# A nanobody against a limonene-1,2-epoxide hydrolase family protein

A binder at this site had to cover exposed leucine, proline and aromatic side chains while accommodating the acidic and basic groups scattered among them. The surface, built from helices, strands and loops, belonged to a limonene-1,2-epoxide hydrolase family protein from Croceicoccus, and the binder was a 122-residue nanobody. All structures and changes in binding described here came from computation, not experiment.

Target sequence: MTEPEAESIVRAFISAWNAKDRDAIGRAFHPDIRCTGANYPTAEGREAAITLCDPFLVADAIDWQILNCAVRGTTVFTERVDRFFYTGKPELVVEACGVFDLDESGLIRRWHDYFDTTDIRDTFGED

Starting nanobody: QVQLQESGGGLVQAGGSLRLSCAASGTSFSIIVTGWYRQAPGKERELVAGIAFFGRKNYADSVKGRFTISRDNAKNTVYLQMNSLKPEDTAVYYCAVLQATGEPPGGLTLYWGQGTQVTVSS

Backbone model:
Amino acid sequence: MTEPEAESIVRAFISAWNAKDRDAIGRAFHPDIRCTGANYPTAEGREAAITLCDPFLVADAIDWQILNCAVRGTTVFTERVDRFFYTGKPELVVEACGVFDLDESGLIRRWHDYFDTTDIRDTFGED
Amino acid sequence: QVQLQESGGGLVQAGGSLRLSCAASGTSFSIIVTGWYRQAPGKERELVAGIAFFGRKNYADSVKGRFTISRDNAKNTVYLQMNSLKPEDTAVYYCAVLQATGEPPGGLTLYWGQGTQVTVSS
Repeated sequence: MTEPEAESIVRAFISAWNAKDRDAIGRAFHPDIRCTGANYPTAEGREAAITLCDPFLVADAIDWQILNCAVRGTTVFTERVDRFFYTGKPELVVEACGVFDLDESGLIRRWHDYFDTTDIRDTFGED
Repeated sequence: QVQLQESGGGLVQAGGSLRLSCAASGTSFSIIVTGWYRQAPGKERELVAGIAFFGRKNYADSVKGRFTISRDNAKNTVYLQMNSLKPEDTAVYYCAVLQATGEPPGGLTLYWGQGTQVTVSS
């Protein structure tokens, strides 16, 4: 798999989030994916990873914007601003650096988003 | 191994209410993400209500304002309060939990309940 192909796969994955396409997101995962947000425990396996995503996928709209993207082999680094919109609640804005390790077939084997949890706590404070 | 015990389903008339419970048991665990899913015959399982790892509660559009998810950490129990029930809410309801277990905790493991039938008659 080439570096342009690796980048294209991750950009398509981000587009699937913007489309709230749960099936496309789940199909992008390797069966043994490791999915981690910040310093929270890692979800292991495709079903656990998509279950971790499900509460976010019910947002009224999602707008994940890639600011910069870099590729080394089959590892893709994204700098993003991820916006989630909710009727009657403030939007969630997450500034994240996401790392994606792809296997040779283009499935995501590892996804780790690095972001400041303090800012998120301020946005979500009380339910 | 974590075990999930669901209860609270049954038959109810439209406009009625039910409260589902999902009690988690095990030697060492912390509930990180939880959700209630439902599956009607011939349909795919869908998230109805969830609590994300930030503690934020989220609801499918079809149940907003009628259903409330909550949890009691002392009892390791997750609840779904279902009000103003409609015949279209008829489904098997499943509790799902992403939970860190063991010492030291490894990754999150997904556990499913066996499901509880909710039937709403018109």

Numbering runs sequentially along each chain rather than by an antibody scheme. Every mutation was in the binder, and each variant was made from the running best and compared with it.

## CDR2 and CDR3 around two target prolines

Asn58Phe, in CDR2, outperformed the starting design in silico. The asparagine had touched the target's Pro55 and Val58 and hydrogen-bonded to the Pro55 backbone. The ring gave up that bond but lay across both residues and reached Asp54, while neighbouring CDR2 contacts shifted. Covering this largely nonpolar patch was apparently worth more than the bond, and Phe58 was carried forward.

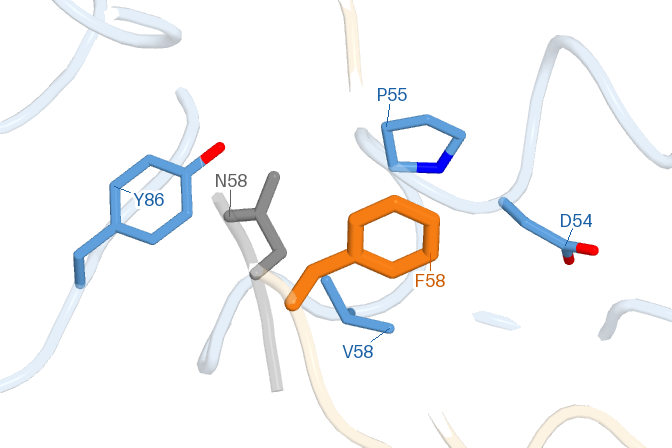
Asn58Phe beside target Asp54, Pro55, Val58 and Tyr86, with the old side chain gray, the new one orange and target residues blue. Throughout, dashed lines are the polar contacts of just the one model drawn; the discussion ignores those that don't recur across predictions.

Leu108Tyr, in CDR3, ranked far worse. The leucine had rested against the target's Pro41, Thr42 and Ala43, with a backbone-to-backbone hydrogen bond to Thr42. With tyrosine, no reliable binding arrangement emerged, so I can only suspect that the ring was too large.

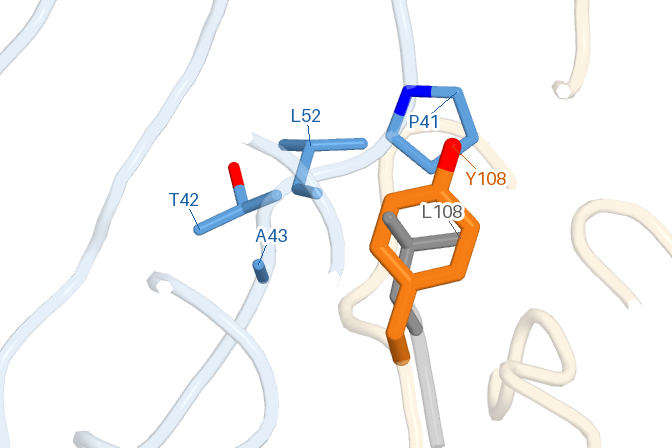
Leu108Tyr with target Pro41, Thr42, Ala43 and Leu52.

For Ala52Phe, in CDR2, the predicted effect was strongly negative. The ring met the same target residues as the alanine, Pro55 and Phe124, and the binder's Phe53 lost touch with target Leu52. Extra bulk without new partners suggested a poor fit in these surroundings.

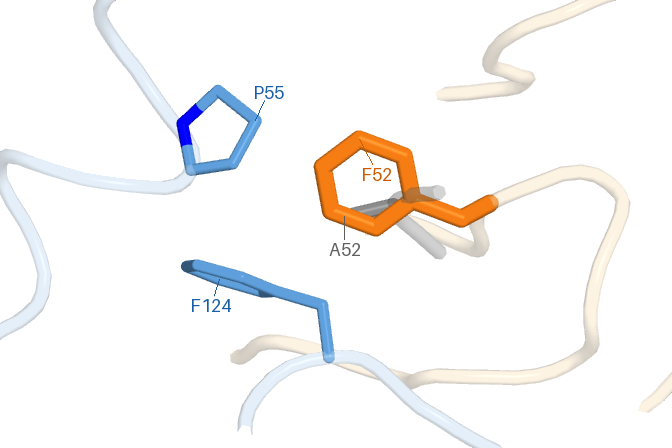
Ala52Phe with target Pro55 and Phe124.

Ala100Arg also came out far behind in the prediction. This CDR3 alanine had only grazed target Pro41, and arginine made fuller contact but found no salt bridge. An unpaired charge may have been costly, though the contacts did not explain so large a drop.

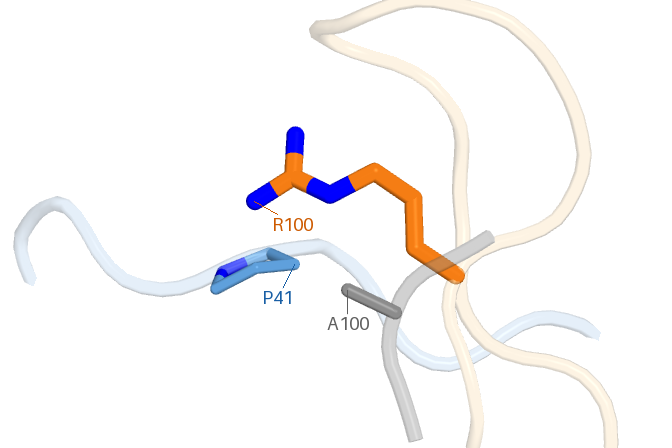
Ala100Arg beside target Pro41.

## The target's strand and flanking helices

Gly55Ser + Gly107Ile was superior by the score and became the running best. In CDR2, serine kept a hydrogen bond to the backbone of target Phe124. In CDR3, where glycine had merely brushed Thr42, isoleucine leaned against target Glu44. The binder's Gly106 also gained a backbone bond to Thr42, and its Leu108 reached target Leu52. CDR3 seemed better seated along the strand, but the credit could not be divided between the mutations.

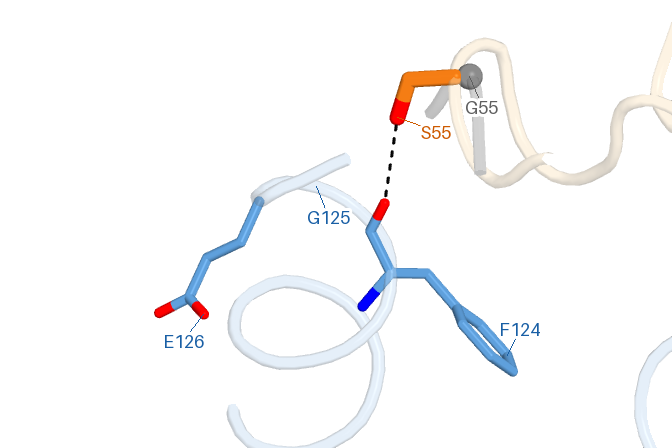
Gly55Ser near target Phe124, Gly125 and Glu126.

Phe58Ile underperformed in silico. Isoleucine still covered target Pro55 and Val58 but fell short of Asp54, and the binder's Phe53 and Ser55 lost their contacts with Phe124. Hydrophobicity alone seemed insufficient here without the breadth of a ring.

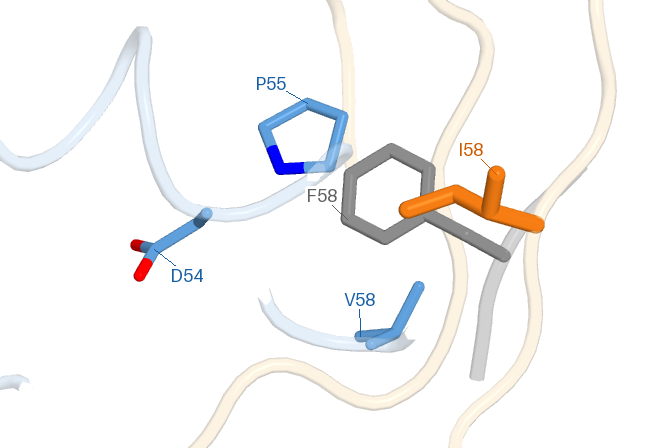
Phe58Ile with target Asp54, Pro55 and Val58.

Pro105Ser left the ranking essentially unchanged and was not kept. This CDR3 proline had touched target Pro41, whereas serine found no lasting partner, and the bond from binder Gly106 to Thr42 disappeared. Evidently neither contact was essential.

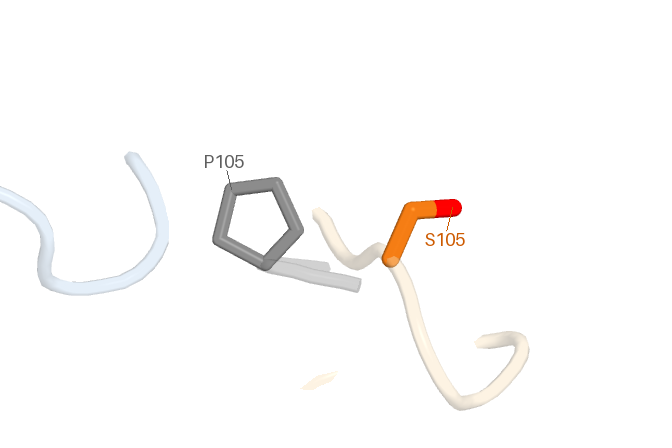
Pro105Ser, with the old binder laid onto the new pose and no target residue close enough to draw.

The predicted effect of Leu110Val was negative. Both side chains sat on the target helix at Glu47, Ala48 and Thr51, although the binder's Phe58 lost Asp54 in the variant. Perhaps the shorter valine filled the space less well, but the contacts gave little explanation.

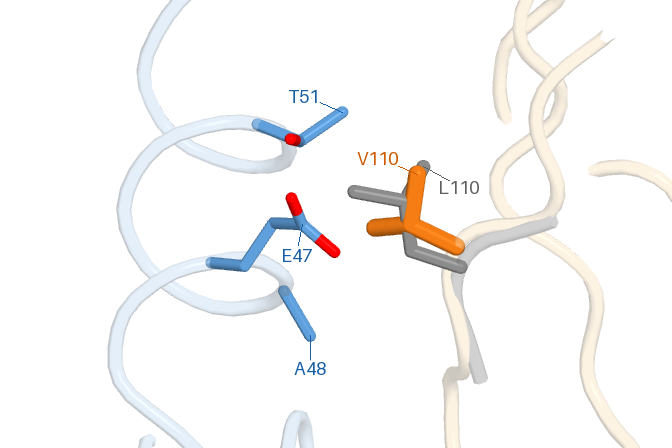
Leu110Val against target Glu47, Ala48 and Thr51.

Phe58Asn + Leu98Met + Pro105Tyr + Ile107Arg ranked far worse. Asn58 lost target Asp54, Met98 kept the leucine's contacts with Ala48, Thr51 and Leu52, and Tyr105 let go of Pro41. Arg107 formed a salt bridge with target Glu44, which did not rescue the combination. Given the earlier comparison at position 58, losing that ring probably contributed.

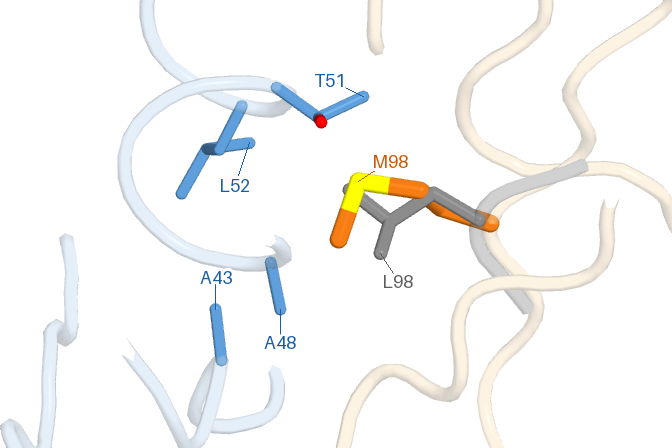
Leu98Met with target Ala43, Ala48, Thr51 and Leu52.

Ile32Val + Phe58Ile + Tyr59Met + Gly106Gln was inferior by the score. Val32 and Met59 lost faint contacts with target Leu52 and Val58, respectively, while Gln106 kept the backbone bond to Thr42 and added contact with Pro41. Ile58 again missed Asp54, and the same Phe124 contacts vanished as with Phe58Ile alone, making it the likeliest culprit.

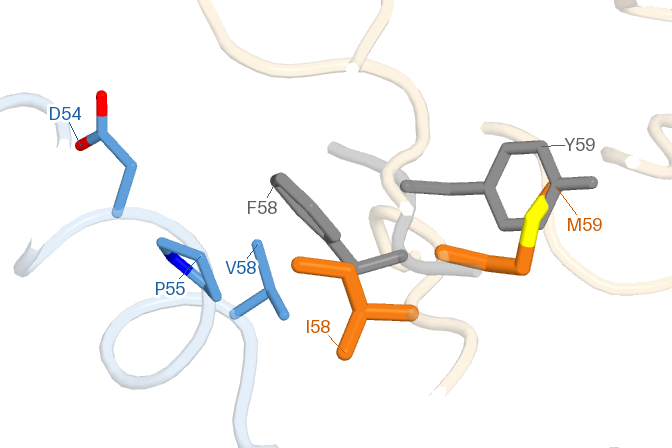
Phe58Ile and Tyr59Met near target Asp54, Pro55 and Val58.

## The aromatic patch around target Phe124

Phe53Arg came out behind in the prediction. This CDR2 ring had nestled against the target's Phe56 and Phe124, whereas arginine only skimmed Tyr40 and Phe124. A charged group was presumably a poor substitute among these aromatic side chains.

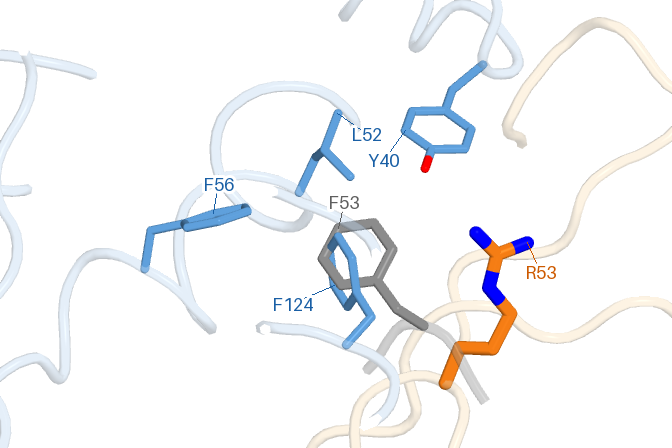
Phe53Arg among target Tyr40, Leu52, Phe56 and Phe124.

Arg56Phe ranked better and was carried forward. The arginine had touched target Phe124 but held its positive charge close to Lys89. Phenylalanine kept Phe124 and added Pro55, Tyr86 and Lys89, while the binder's Phe53 and Phe54 reached Ile120. Relieved repulsion and broader packing probably both helped, despite the loss of the hydrogen bond from binder Ser55.

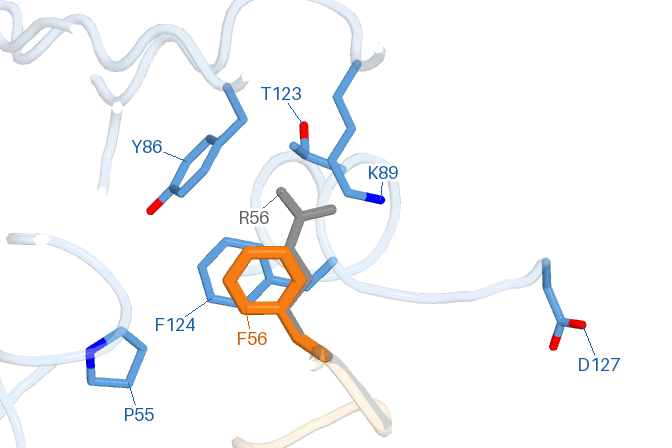
Arg56Phe with target Pro55, Tyr86, Lys89, Thr123 and Phe124.

## The CDR3 edge and the surface around target Pro55

Gly106Asn + Leu110Pro underperformed in silico. Asn106 preserved the backbone bond to target Thr42, but Pro110 reached only Glu47 and Ala48, losing Thr51, and CDR2 lost its contacts with Ile120 and Arg121. Proline is short and constrains the backbone, so I suspected it most, as valine had also fared poorly there.

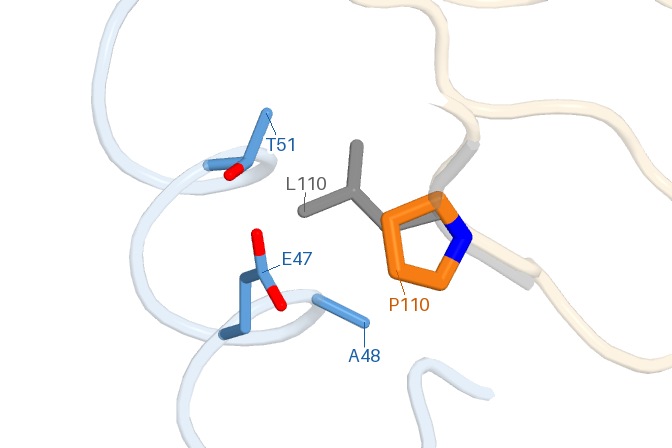
Leu110Pro beside target Glu47, Ala48 and Thr51.

Gly106Asn + Thr109Arg came out about level and was not adopted. The bond to target Thr42 persisted, and Arg109 formed a salt bridge with Glu44 where threonine had had no steady partner. An exposed ion pair may barely repay the cost of shedding water.

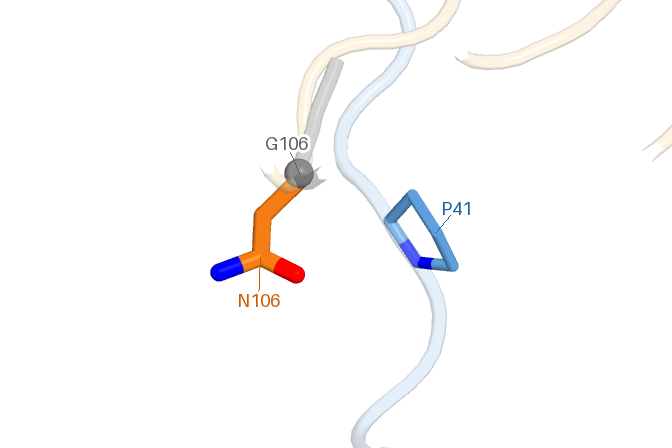
Gly106Asn near target Pro41.

Ser30Asn + Val33Leu + Ala52Phe + Gly106Asn came out ahead in the prediction. In CDR1, position 30 remained clear of the target, while Leu33 settled against Pro55, which valine had only grazed. Asn106 kept the bond to Thr42. Where Ala52 had touched only Pro55, the ring now met target Leu52, Pro55, Phe56 and Phe124, although binder Phe53 traded Phe56 and Ile120 for Tyr40. Ala52Phe alone had ranked far worse in an earlier background, so Leu33 or the intervening mutations may have let it fit differently. No single mutation could be credited.

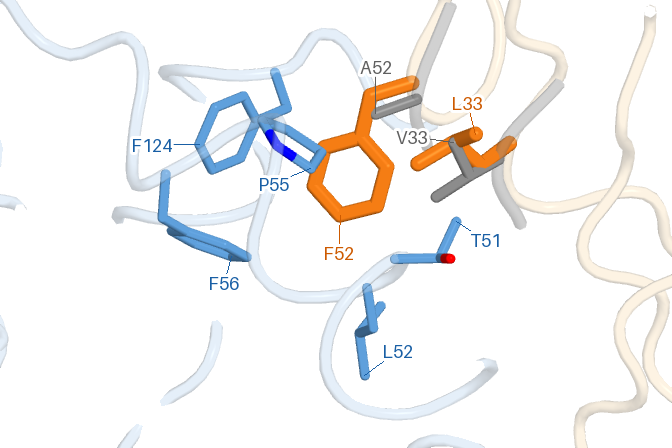
Ala52Phe and Val33Leu with target Thr51, Leu52, Pro55, Phe56 and Phe124.

## What the target wants from a binder

That last variant was the best overall, ranking far better than the start, with a confidently predicted interface. It carried Ser30Asn + Val33Leu + Ala52Phe + Gly55Ser + Arg56Phe + Asn58Phe + Gly106Asn + Gly107Ile.

Final nanobody: QVQLQESGGGLVQAGGSLRLSCAASGTSFNIILTGWYRQAPGKERELVAGIFFFSFKFYADSVKGRFTISRDNAKNTVYLQMNSLKPEDTAVYYCAVLQATGEPPNILTLYWGQGTQVTVSS

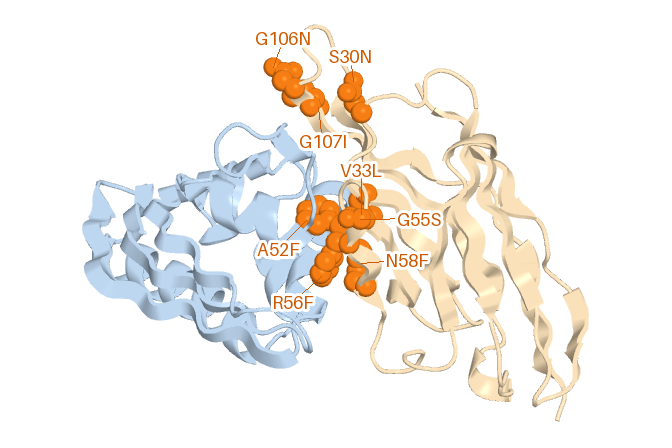
The final complex, with the target pale blue, the binder pale orange and side chains that differ from the start as orange spheres.

The predictions favored an aromatic CDR2, with phenylalanine at binder positions 53, 56 and 58 covering the target from Pro55 and Val58 to Tyr86 and Phe124. A further ring at 52 was favored only in the later background, alongside Leu33. In CDR3, they favored leucine at 108, against target Pro41 to Ala43 and backbone-bonded to Thr42, and leucine at 110, on the helix at Glu47 to Thr51. Binder Leu98 and Ile107 extended this nonpolar face, while framework Tyr37, Lys64 and Trp112 paired with target Asp54, Asp60 and Glu47, although none of these five was tested alone.

The predictions argued against arginine at binder positions 53, 56 and 100, tyrosine at 108, and smaller side chains at 58 or 110. Variants with new salt bridges to target Glu44 showed no net predicted gain, so well-fitted nonpolar contact appeared to be what this surface rewarded most.